Q: The target is the potassium uptake protein TrkA from Gammaproteobacteria: MRFVFLGTNTLTLATARMLLVEGCDVVLVEKSKARIDELSEQIECGFLHGDGSLPDVLEQADPGSTDALFALLNNERDNIIAALVARSLKFRRVILLVTAPEFEHICVELGLEDTVAPNRAVARHLVNMIRGEKSLELSAIIHADAEVFSFVAAESEAGPISELSLPKSTRIICLYRAGKLVLPDETDRIQVEDEIVVIIRSERLPALKKQLESRKDNGAAESDPGS

The starting binder is a nanobody: QVQLQESGGGVVGPGGSLRLACAFSGRISSILLEAWFRQTPGEERDFVAAIIRRNGVTSYGDFVEGRFTITRDNAKNTVNLQMNFLKPEDTADYYCAALVELSEDDLKFYWGQGTQVTVSS

Structure prediction before any mutation:
């Protein structure tokens, strides 16, 4: 597979290196000759000197042999413009970075459907760090009507997996026991302190959280009024 | 800030042609691109075509399939959409739009009122 990247920022280079490890061909389009000279000592890939928003430059990148073009520039206006230029040149796929919701809406209006909006996932992670909660979001694989959630097993959850009382539309994916992955089958048992990872319908997650809050209150009535 | 006025809609038979026009006035130097969109009742707007002001590059929605052409007349500050080989599926309200840079981090579409195109069988 062959990929073209606009610019040479940190995200672009990180993505390009991963694709090169997988045996893909990579071309970086960069305005600065000095930047190309610097990078050619660090990364073994193709370079194209020029402005990636110009049709003549992108045509040299060979749209017909390119599986995807990545517009991951820091300036989202430039990403939108470059994506439109790339579409007019018949690049098979154009992937662009958007960070603000209003820019995502503009991309949708323009028919630029392959967008990457990482800020929501990072923001959720930061909020979870402040709250001391751990949750997994698999948005690239799990669609909007499902969520992945985890909790630590108390004595009420210990025992045969078949006897674990979970809300409807909930399935156990795996366990973490002493920091190690366990892929359980029907013969396995849940131990106290296991981290149970489930997939659940988004609408049912509040019921699960309420269930877990209830057993905490019942088990800590005298010593822990709430946390 | 940017004012838009469409014209040229109407009724045509299958395989026919229409030419839509959009006049732009106001702060047109802030426009990054001019565009056409369409909408059928109860559906979201579909992207039809855009022309980038800086370099004149045009871009089209997939359903256009070479049938439509967007052009800009800089002397008149107008953008036209030539629509050929029209199909009943092309029946919609057509809107011109301008994507305007209000500041480096602030882009906004300004919209015209719309003009109806009907392709009757």
């Amino acid at each position: 597979m062959r990929f073209v990247f606009l610019g040479t920022n940190t995200l672009t280079l990180a993505t390009a290196r991963m694709l090169l490890v997988e045996g893909c061909d990579v071309v970086l389009v960069e305005k600065s000759k000095a930047r190309i000279d610097e990078l050619s000592e660090q990364i073994e890939c193709g370079f194209l000197h020029g402005d990636g928003s110009l049709p003549d430059v992108l045509e040299q990148a060979d749209p017909g042999s390119t599986d995807a073009l990545f517009a991951l520039l820091n300036n989202e206006r430039d990403n939108i413009i470059a994506a439109l230029v790339a579409r007019s040149l018949k690049f098979r796929r154009v992937i662009l970075l958007v960070t603000a919701p209003e820019f995502e809406h503009i991309c949708v209006e323009l028919g630029l459907e392959d967008t990457v909006a990482p800020n929501r996932a990072v923001a959720r992670h930061l909020v979870n760090m402040i709250r001391g909660e751990k949750s997994l979001e698999l948005s690239a694989i799990i669609h909007a009507d499902a969520e992945v959630f985890s909790f630590v097993a108390a004595e009420s959850e210990a025992g045969p997996i078949s006897e674990l009382s979970l809300p409807k539309s909930t399935r156990i994916i795996c366990l973490y026991r002493a920091g190690k992955l366990v892929l359980p089958d029907e013969t396995d048992r849940i131990q106290v302190e296991d981290e149970i990872v489930v997939i659940i319908r988004s609408e049912r997650l509040p019921a699960l959280k309420k269930q877990l809050e209830s057993r905490k209150d019942n088990g800590a009535a005298e010593s822990d009024p709430g946390s | 800030q940017v004012q838009l006025q469409e014209s040229g809609g109407g009724v045509v038979g299958p395989g026919g042609s229409l030419r839509l026009a959009c006049a732009f006035s106001g702060r047109i130097s802030s426009i990054l691109l001019e565009a056409w969109f369409r909408q059928t009742p109860g559906e979201e707007r579909d992207f039809v075509a855009a022309i980038i002001r800086r370099n004149g590059v045009t871009s089209y929605g997939d359903f256009v399939e070479g049938r439509f052409t967007i052009t800009r007349d800089n002397a008149k500050n107008t953008v036209n959409l030539q629509m050929n080989f029209l199909k009943p599926e092309d029946t919609a309200d057509y809107y011109c739009a301008a994507l305007v840079e209000l500041s480096e981090d602030d882009l906004k579409f300004y919209w015209g009122q719309g003009t109806q195109v009907t392709v009757s069988s």

Where do they meet?

A: The site is mostly helical, with the target's Pro55, Ile81, Leu84, Val85, Phe103, Ile106 and Leu110 offering nonpolar surface among the charged Arg77, Arg87, Glu102 and Glu109. The nanobody uses its three CDR loops and part of its framework. Numbering is sequential along each chain, not by an antibody scheme. All structures and binding effects here are computed, not measured.

Q: One variant changes the binder's Thr58 to Ser, Ser59 to Met, Glu101 to Asp and Leu107 to Thr. What do the old residues touch, and how does it fare?

A: Thr58 grazes the target's Ser88, while Ser59 rests on Leu84 and hydrogen-bonds to Arg87. Glu101 forms a salt bridge with target Arg77, and Leu107 lies against Arg77 and Phe103. Predicted binding is much weaker than at the start. No reliable pose emerges, and the four changes cannot be judged separately.

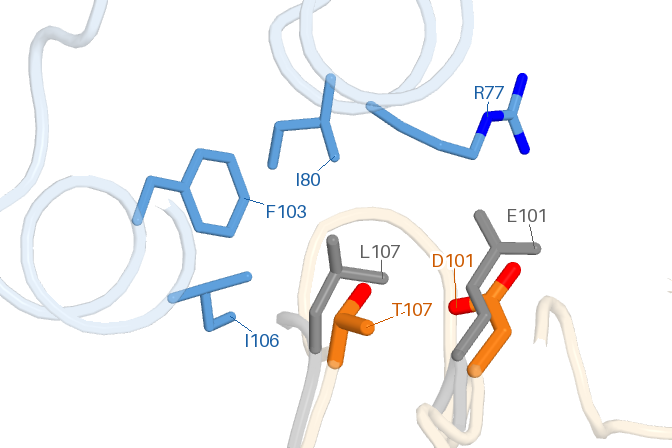
Leu107 to Thr and Glu101 to Asp, laid onto the earlier pose near target Arg77 and Phe103, with old side chains gray, new ones orange and target residues blue. Each close-up shows one of several predicted models, with close polar atoms joined by dashes; the text counts only contacts that most of the models share.

Q: What about Asp106 to Ser, in CDR3?

A: Asp106 only brushes the target's Phe103. The variant is superior by the score and becomes the working design. Serine lightly touches target Glu102 and Phe103, while the binder's Leu32 loses contact with target Arg77. Removing a negative charge near Glu102 plausibly eases repulsion.

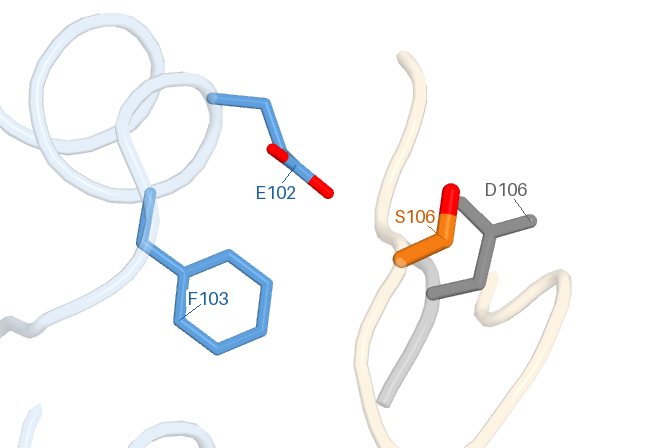
Asp106 to Ser, with target Glu102 and Phe103.

Q: And Thr58 to Ser, Glu104 to Pro, Leu107 to Asn and Phe109 to His together?

A: Thr58 and Glu104 skim the target's Ser88 and Arg77, respectively. Leu107 meets target Arg77, Phe103 and Ile106, and Phe109 covers Ile106, Glu109 and Leu110. By the model, this variant is far less likely to bind, and its placement is uncertain. Making two nonpolar contact residues polar may be costly, though proline could also distort the loop.

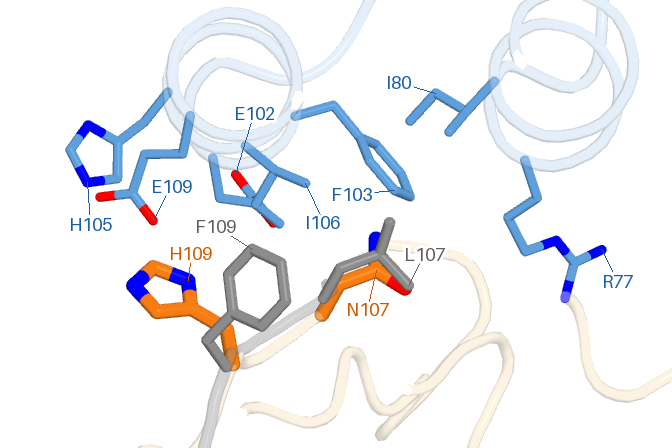
Leu107 to Asn and Phe109 to His, with target Arg77, Phe103, Ile106 and Glu109.

Q: How does Ser59 to Trp do alone?

A: This CDR2 serine sits against the target's Leu84 and hydrogen-bonds to Arg87. Predicted binding is much weaker. Tryptophan spreads over target Leu84, Arg87 and Ser88, and the binder's Leu32 regains target Arg77, but the hydrogen bond is gone. The added surface apparently cannot repay the lost polar partner or the cost of fitting a bulky ring.

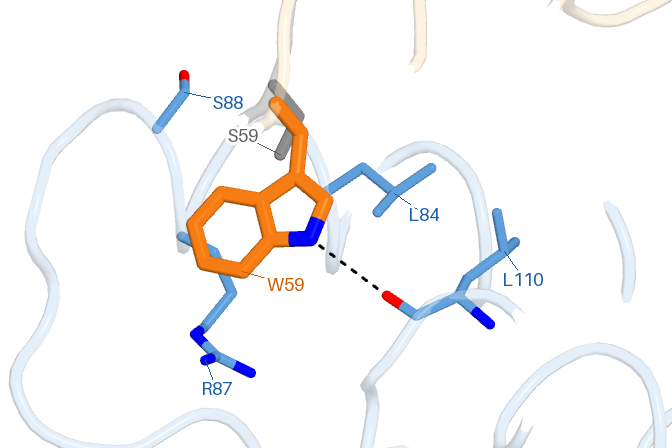
Ser59 to Trp, with target Leu84, Arg87 and Ser88.

Q: What happens with Leu32 to Ile, in CDR1?

A: In the working design, Leu32 leans on the target's Ile81. Predicted binding is stronger, so Ile32 is carried forward alongside Ser106. Isoleucine keeps that contact and also reaches target Arg77. The two isomers differ in where they branch, so the gain probably comes from shape.

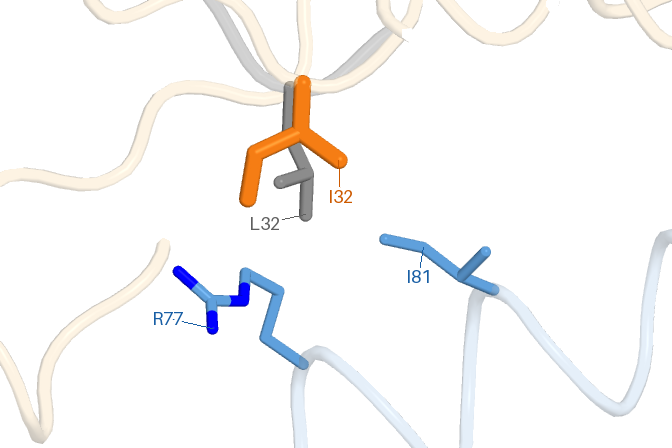
Leu32 to Ile, with target Arg77 and Ile81.

Q: And Val57 to Leu, in CDR2?

A: Val57 nestles against the target's Pro55 and Val85. The variant is far inferior by the score. Leucine keeps Pro55 but trades Val85 for target Leu54, and the binder's Ile52 comes away from target Leu84. Its longer nonpolar side chain seems to seat differently, disturbing the loop's fit.

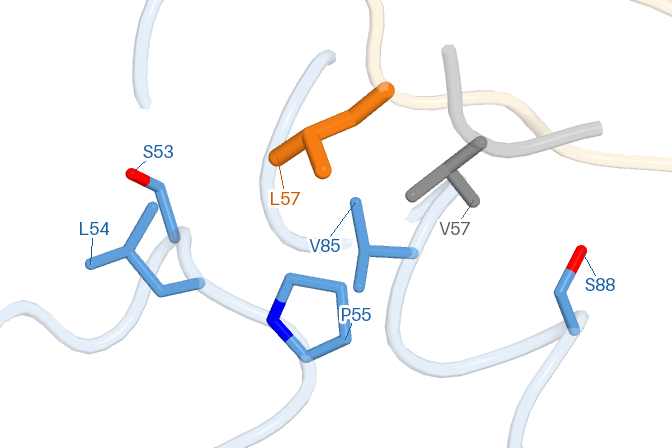
Val57 to Leu, with target Leu54, Pro55 and Val85.

Q: Suppose Leu33 to Arg, Val57 to Thr, Asp105 to Glu and Leu107 to Met come together?

A: Leu33 lies at the fringe of the target's Leu84 and Leu110, and Asp105 at that of Glu102 and Phe103. Val57 contacts target Pro55 and Val85, and Leu107 contacts Arg77 and Phe103. The model rates binding far less likely and gives no dependable arrangement. Arginine beside two leucines is a suspect, but nothing isolates it.

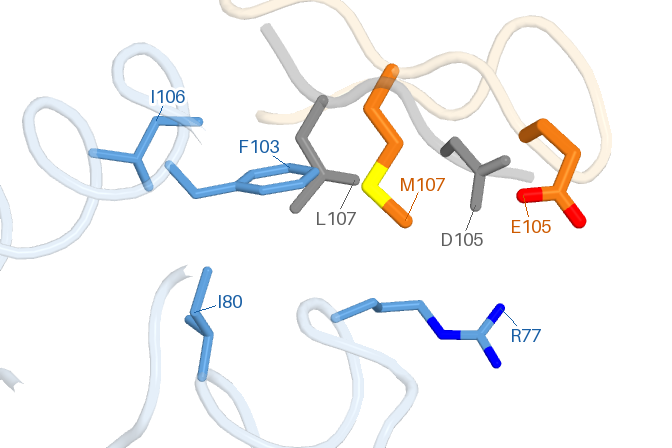
Leu107 to Met and Asp105 to Glu, laid onto the earlier pose near target Arg77, Phe103 and Ile106.

Q: What does Leu107 to Lys do by itself?

A: This CDR3 leucine bridges the target's Arg77 and Phe103. Predicted binding is weaker. Lysine touches both as well, so the contacts alone do not explain the drop. A positive charge next to Arg77 is a likely cause.

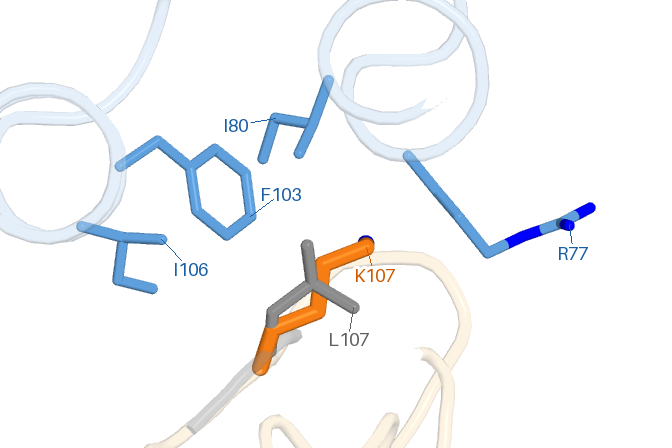
Leu107 to Lys, with target Arg77 and Phe103.

Q: How about Leu33 to Ile?

A: Leu33, in CDR1, makes only glancing contact with the target's Leu84 and Leu110. The variant is about level by the score, and Leu33 stays. Isoleucine presses more firmly on Leu84, but the binder's Ile32 loses target Ile81, so the effects may cancel.

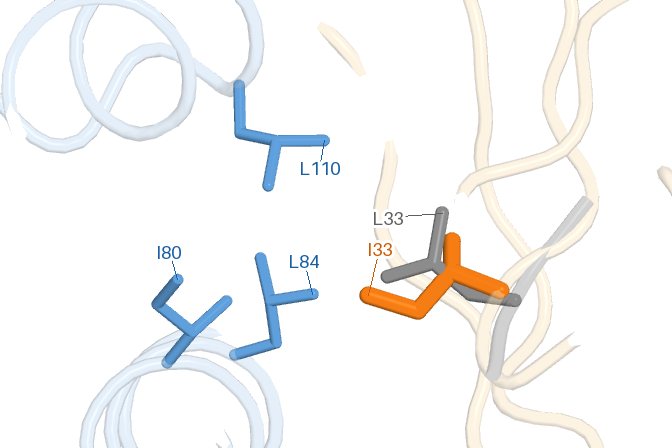
Leu33 to Ile, with target Leu84 and Leu110.

Q: And Leu99 to Met, in CDR3?

A: Leu99 sits against the target's Ile106. With methionine, predicted binding is much weaker. It merely grazes target Ile80 and Ile106, and the binder's Ile52 loses target Leu84. New contacts from the binder's Phe37 to target Leu110, and from Ser59 to the backbone of target Leu84, do not compensate. Branched leucine probably fills this spot better than a flexible, unbranched chain.

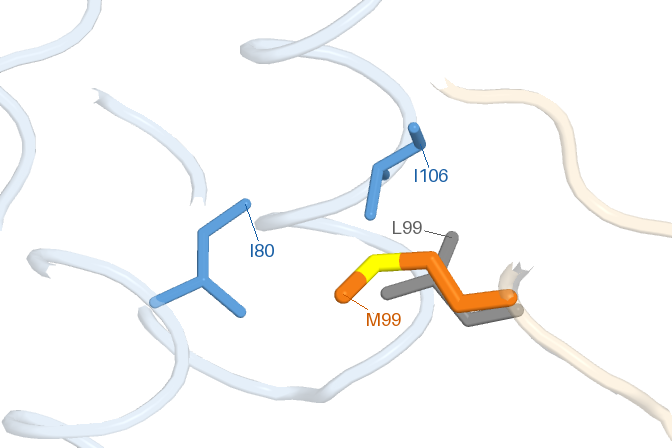
Leu99 to Met, with target Ile80 and Ile106.

Q: What comes of combining Arg54 to Ser, Thr58 to Ala, Ser59 to Asp and Leu107 to Ala?

A: Arg54 hydrogen-bonds to the target's Ser53 and lies on Ile81, and Thr58 brushes Ser88. Ser59 engages target Leu84 and Arg87, and Leu107 meets Arg77 and Phe103. By the model, this variant is more likely to bind, and all four changes enter the working design.

Asp59 forms a salt bridge with target Arg87 and a hydrogen bond to the backbone of Ser88. Ser54 and Ala58 only skim target Ile81 and Ser88, respectively, while Ala107 retains Phe103. The binder's Ser106 gains a hydrogen bond to target Glu102. The new charge pair is an appealing explanation, but no single change can take the credit.

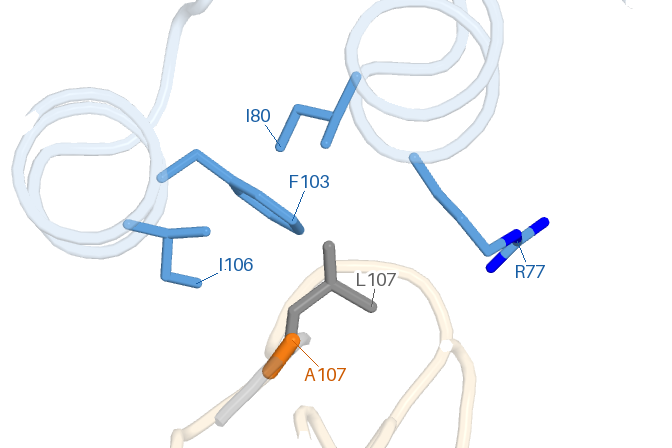
Leu107 to Ala, with target Arg77 and Phe103.

Q: What about Ile32 to Val, Val57 to Ile, Asp59 to Gln and Glu104 to Asp?

A: Ile32 touches the target's Arg77 and Ile81, Val57 touches Pro55 and Val85, and Asp59 holds Arg87 and Ser88. Glu104 has no steady partner. This set is far inferior by the score, with no trustworthy pose. Neutral glutamine cannot keep the salt bridge, although resizing two nonpolar residues may matter too.

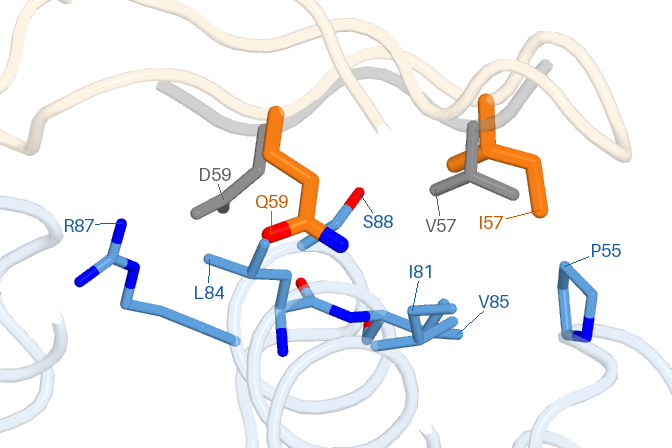
Asp59 to Gln and Val57 to Ile, with target Pro55, Val85, Arg87 and Ser88.

Q: How does the binder's Phe109 to Asn fare?

A: This CDR3 ring spans the target's Ile106, Glu109 and Leu110. Predicted binding is much weaker. Asparagine reaches only Ile106, which suggests that a small polar group cannot replace the ring's broad nonpolar face.

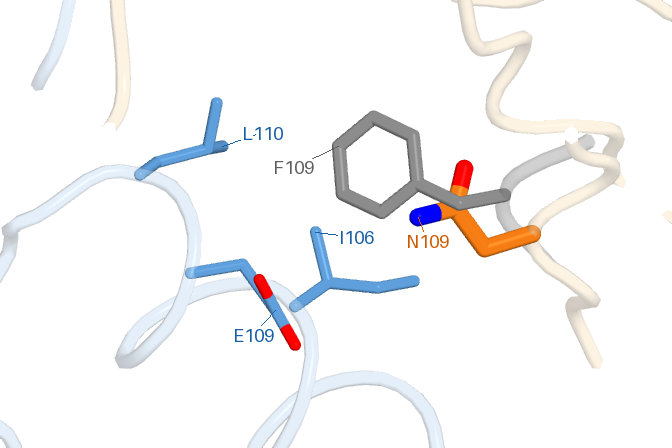
Phe109 to Asn, with target Ile106, Glu109 and Leu110.

Q: And the binder's Ser106 to His?

A: Ser106 hydrogen-bonds to the target's Glu102. The model finds the variant about equally likely to bind, so serine remains. Histidine keeps the bond and also rests against Glu102. Since both can donate a hydrogen bond and aspartate normally cannot, polarity and charge seem to matter more here than size.

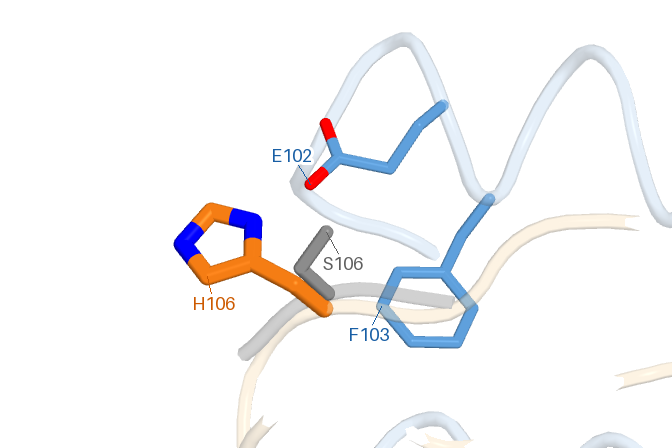
Ser106 to His, with target Glu102 and Phe103.

Q: What if Val57 to Glu, Asp59 to Ile, Glu101 to Thr and Asp105 to Tyr are combined?

A: Val57 lies on the target's Pro55 and Val85, while Asp59 and Glu101 pair with Arg87 and Arg77, respectively. Asp105 lightly touches target Ala100, Glu102 and Phe103. Binding is far less likely by the model, which settles on no clear pose. Removing two salt bridges and putting a charge against nonpolar surface could each contribute.

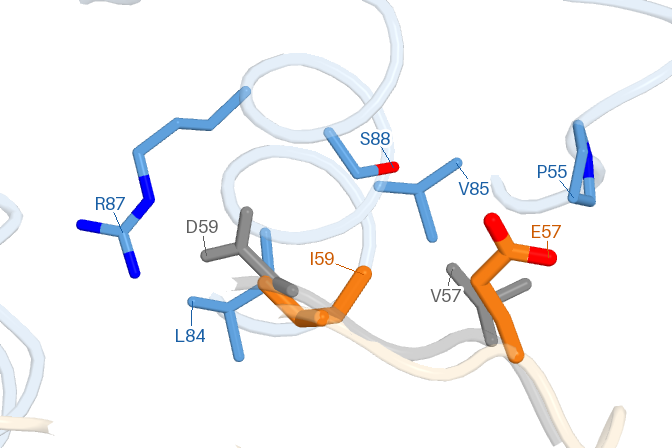
Asp59 to Ile and Val57 to Glu, with target Pro55, Val85 and Arg87.

Q: What does Val57 to Asn do?

A: Val57 again starts against the target's Pro55 and Val85. Predicted binding is essentially unchanged, and valine is kept. Asparagine preserves both contacts and adds a hydrogen bond to target Ser88, perhaps offsetting the cost of burying a polar group. Set beside leucine, it suggests that fit counts for more here than being nonpolar.

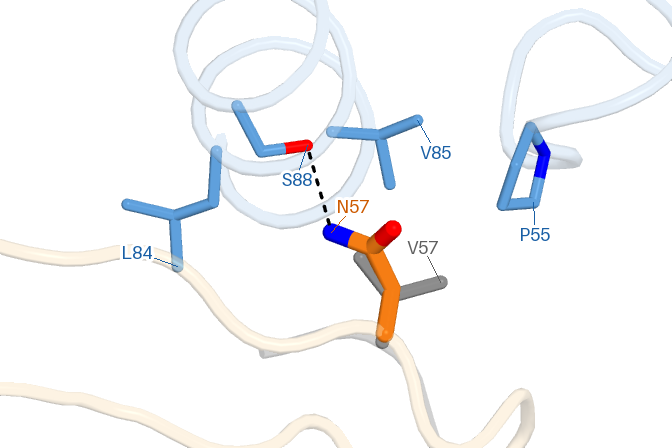
Val57 to Asn, with target Pro55, Val85 and Ser88.

Q: Which design is best overall?

A: The working design, carrying Ile32, Ser54, Ala58, Asp59, Ser106 and Ala107. It is far superior to the start by the score, and its interface is predicted with confidence.

Its sequence is: QVQLQESGGGVVGPGGSLRLACAFSGRISSIILEAWFRQTPGEERDFVAAIIRSNGVADYGDFVEGRFTITRDNAKNTVNLQMNFLKPEDTADYYCAALVELSEDSAKFYWGQGTQVTVSS

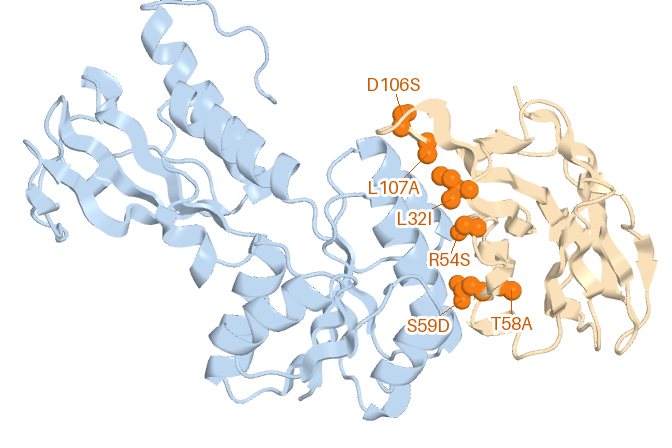
The final complex, with the target pale blue, the binder pale orange and side chains that differ from the start as orange spheres.

Q: What does this target want from a binder?

A: The predictions favor well-fitted nonpolar side chains: Ile32 on target Arg77 and Ile81, Leu99 on Ile106, and Phe109 across Ile106, Glu109 and Leu110. Position 57 takes valine or asparagine, both of which contact target Pro55 and Val85. The binder's Ile52, Phe37 and Phe47 add further packing, though they are never varied.

Around these, the favored design matches charges, pairing its Asp59 with target Arg87, Glu101 with Arg77 and Arg45 with Glu109, though no single change tests these bridges. Binder position 106 suits a hydrogen-bond donor facing Glu102, and 107 can be as small as alanine.

The predictions argue against like charges near target Arg77 or Glu102 and, on the binder, against tryptophan at 59, leucine at 57, methionine at 99 and a small polar residue at 109.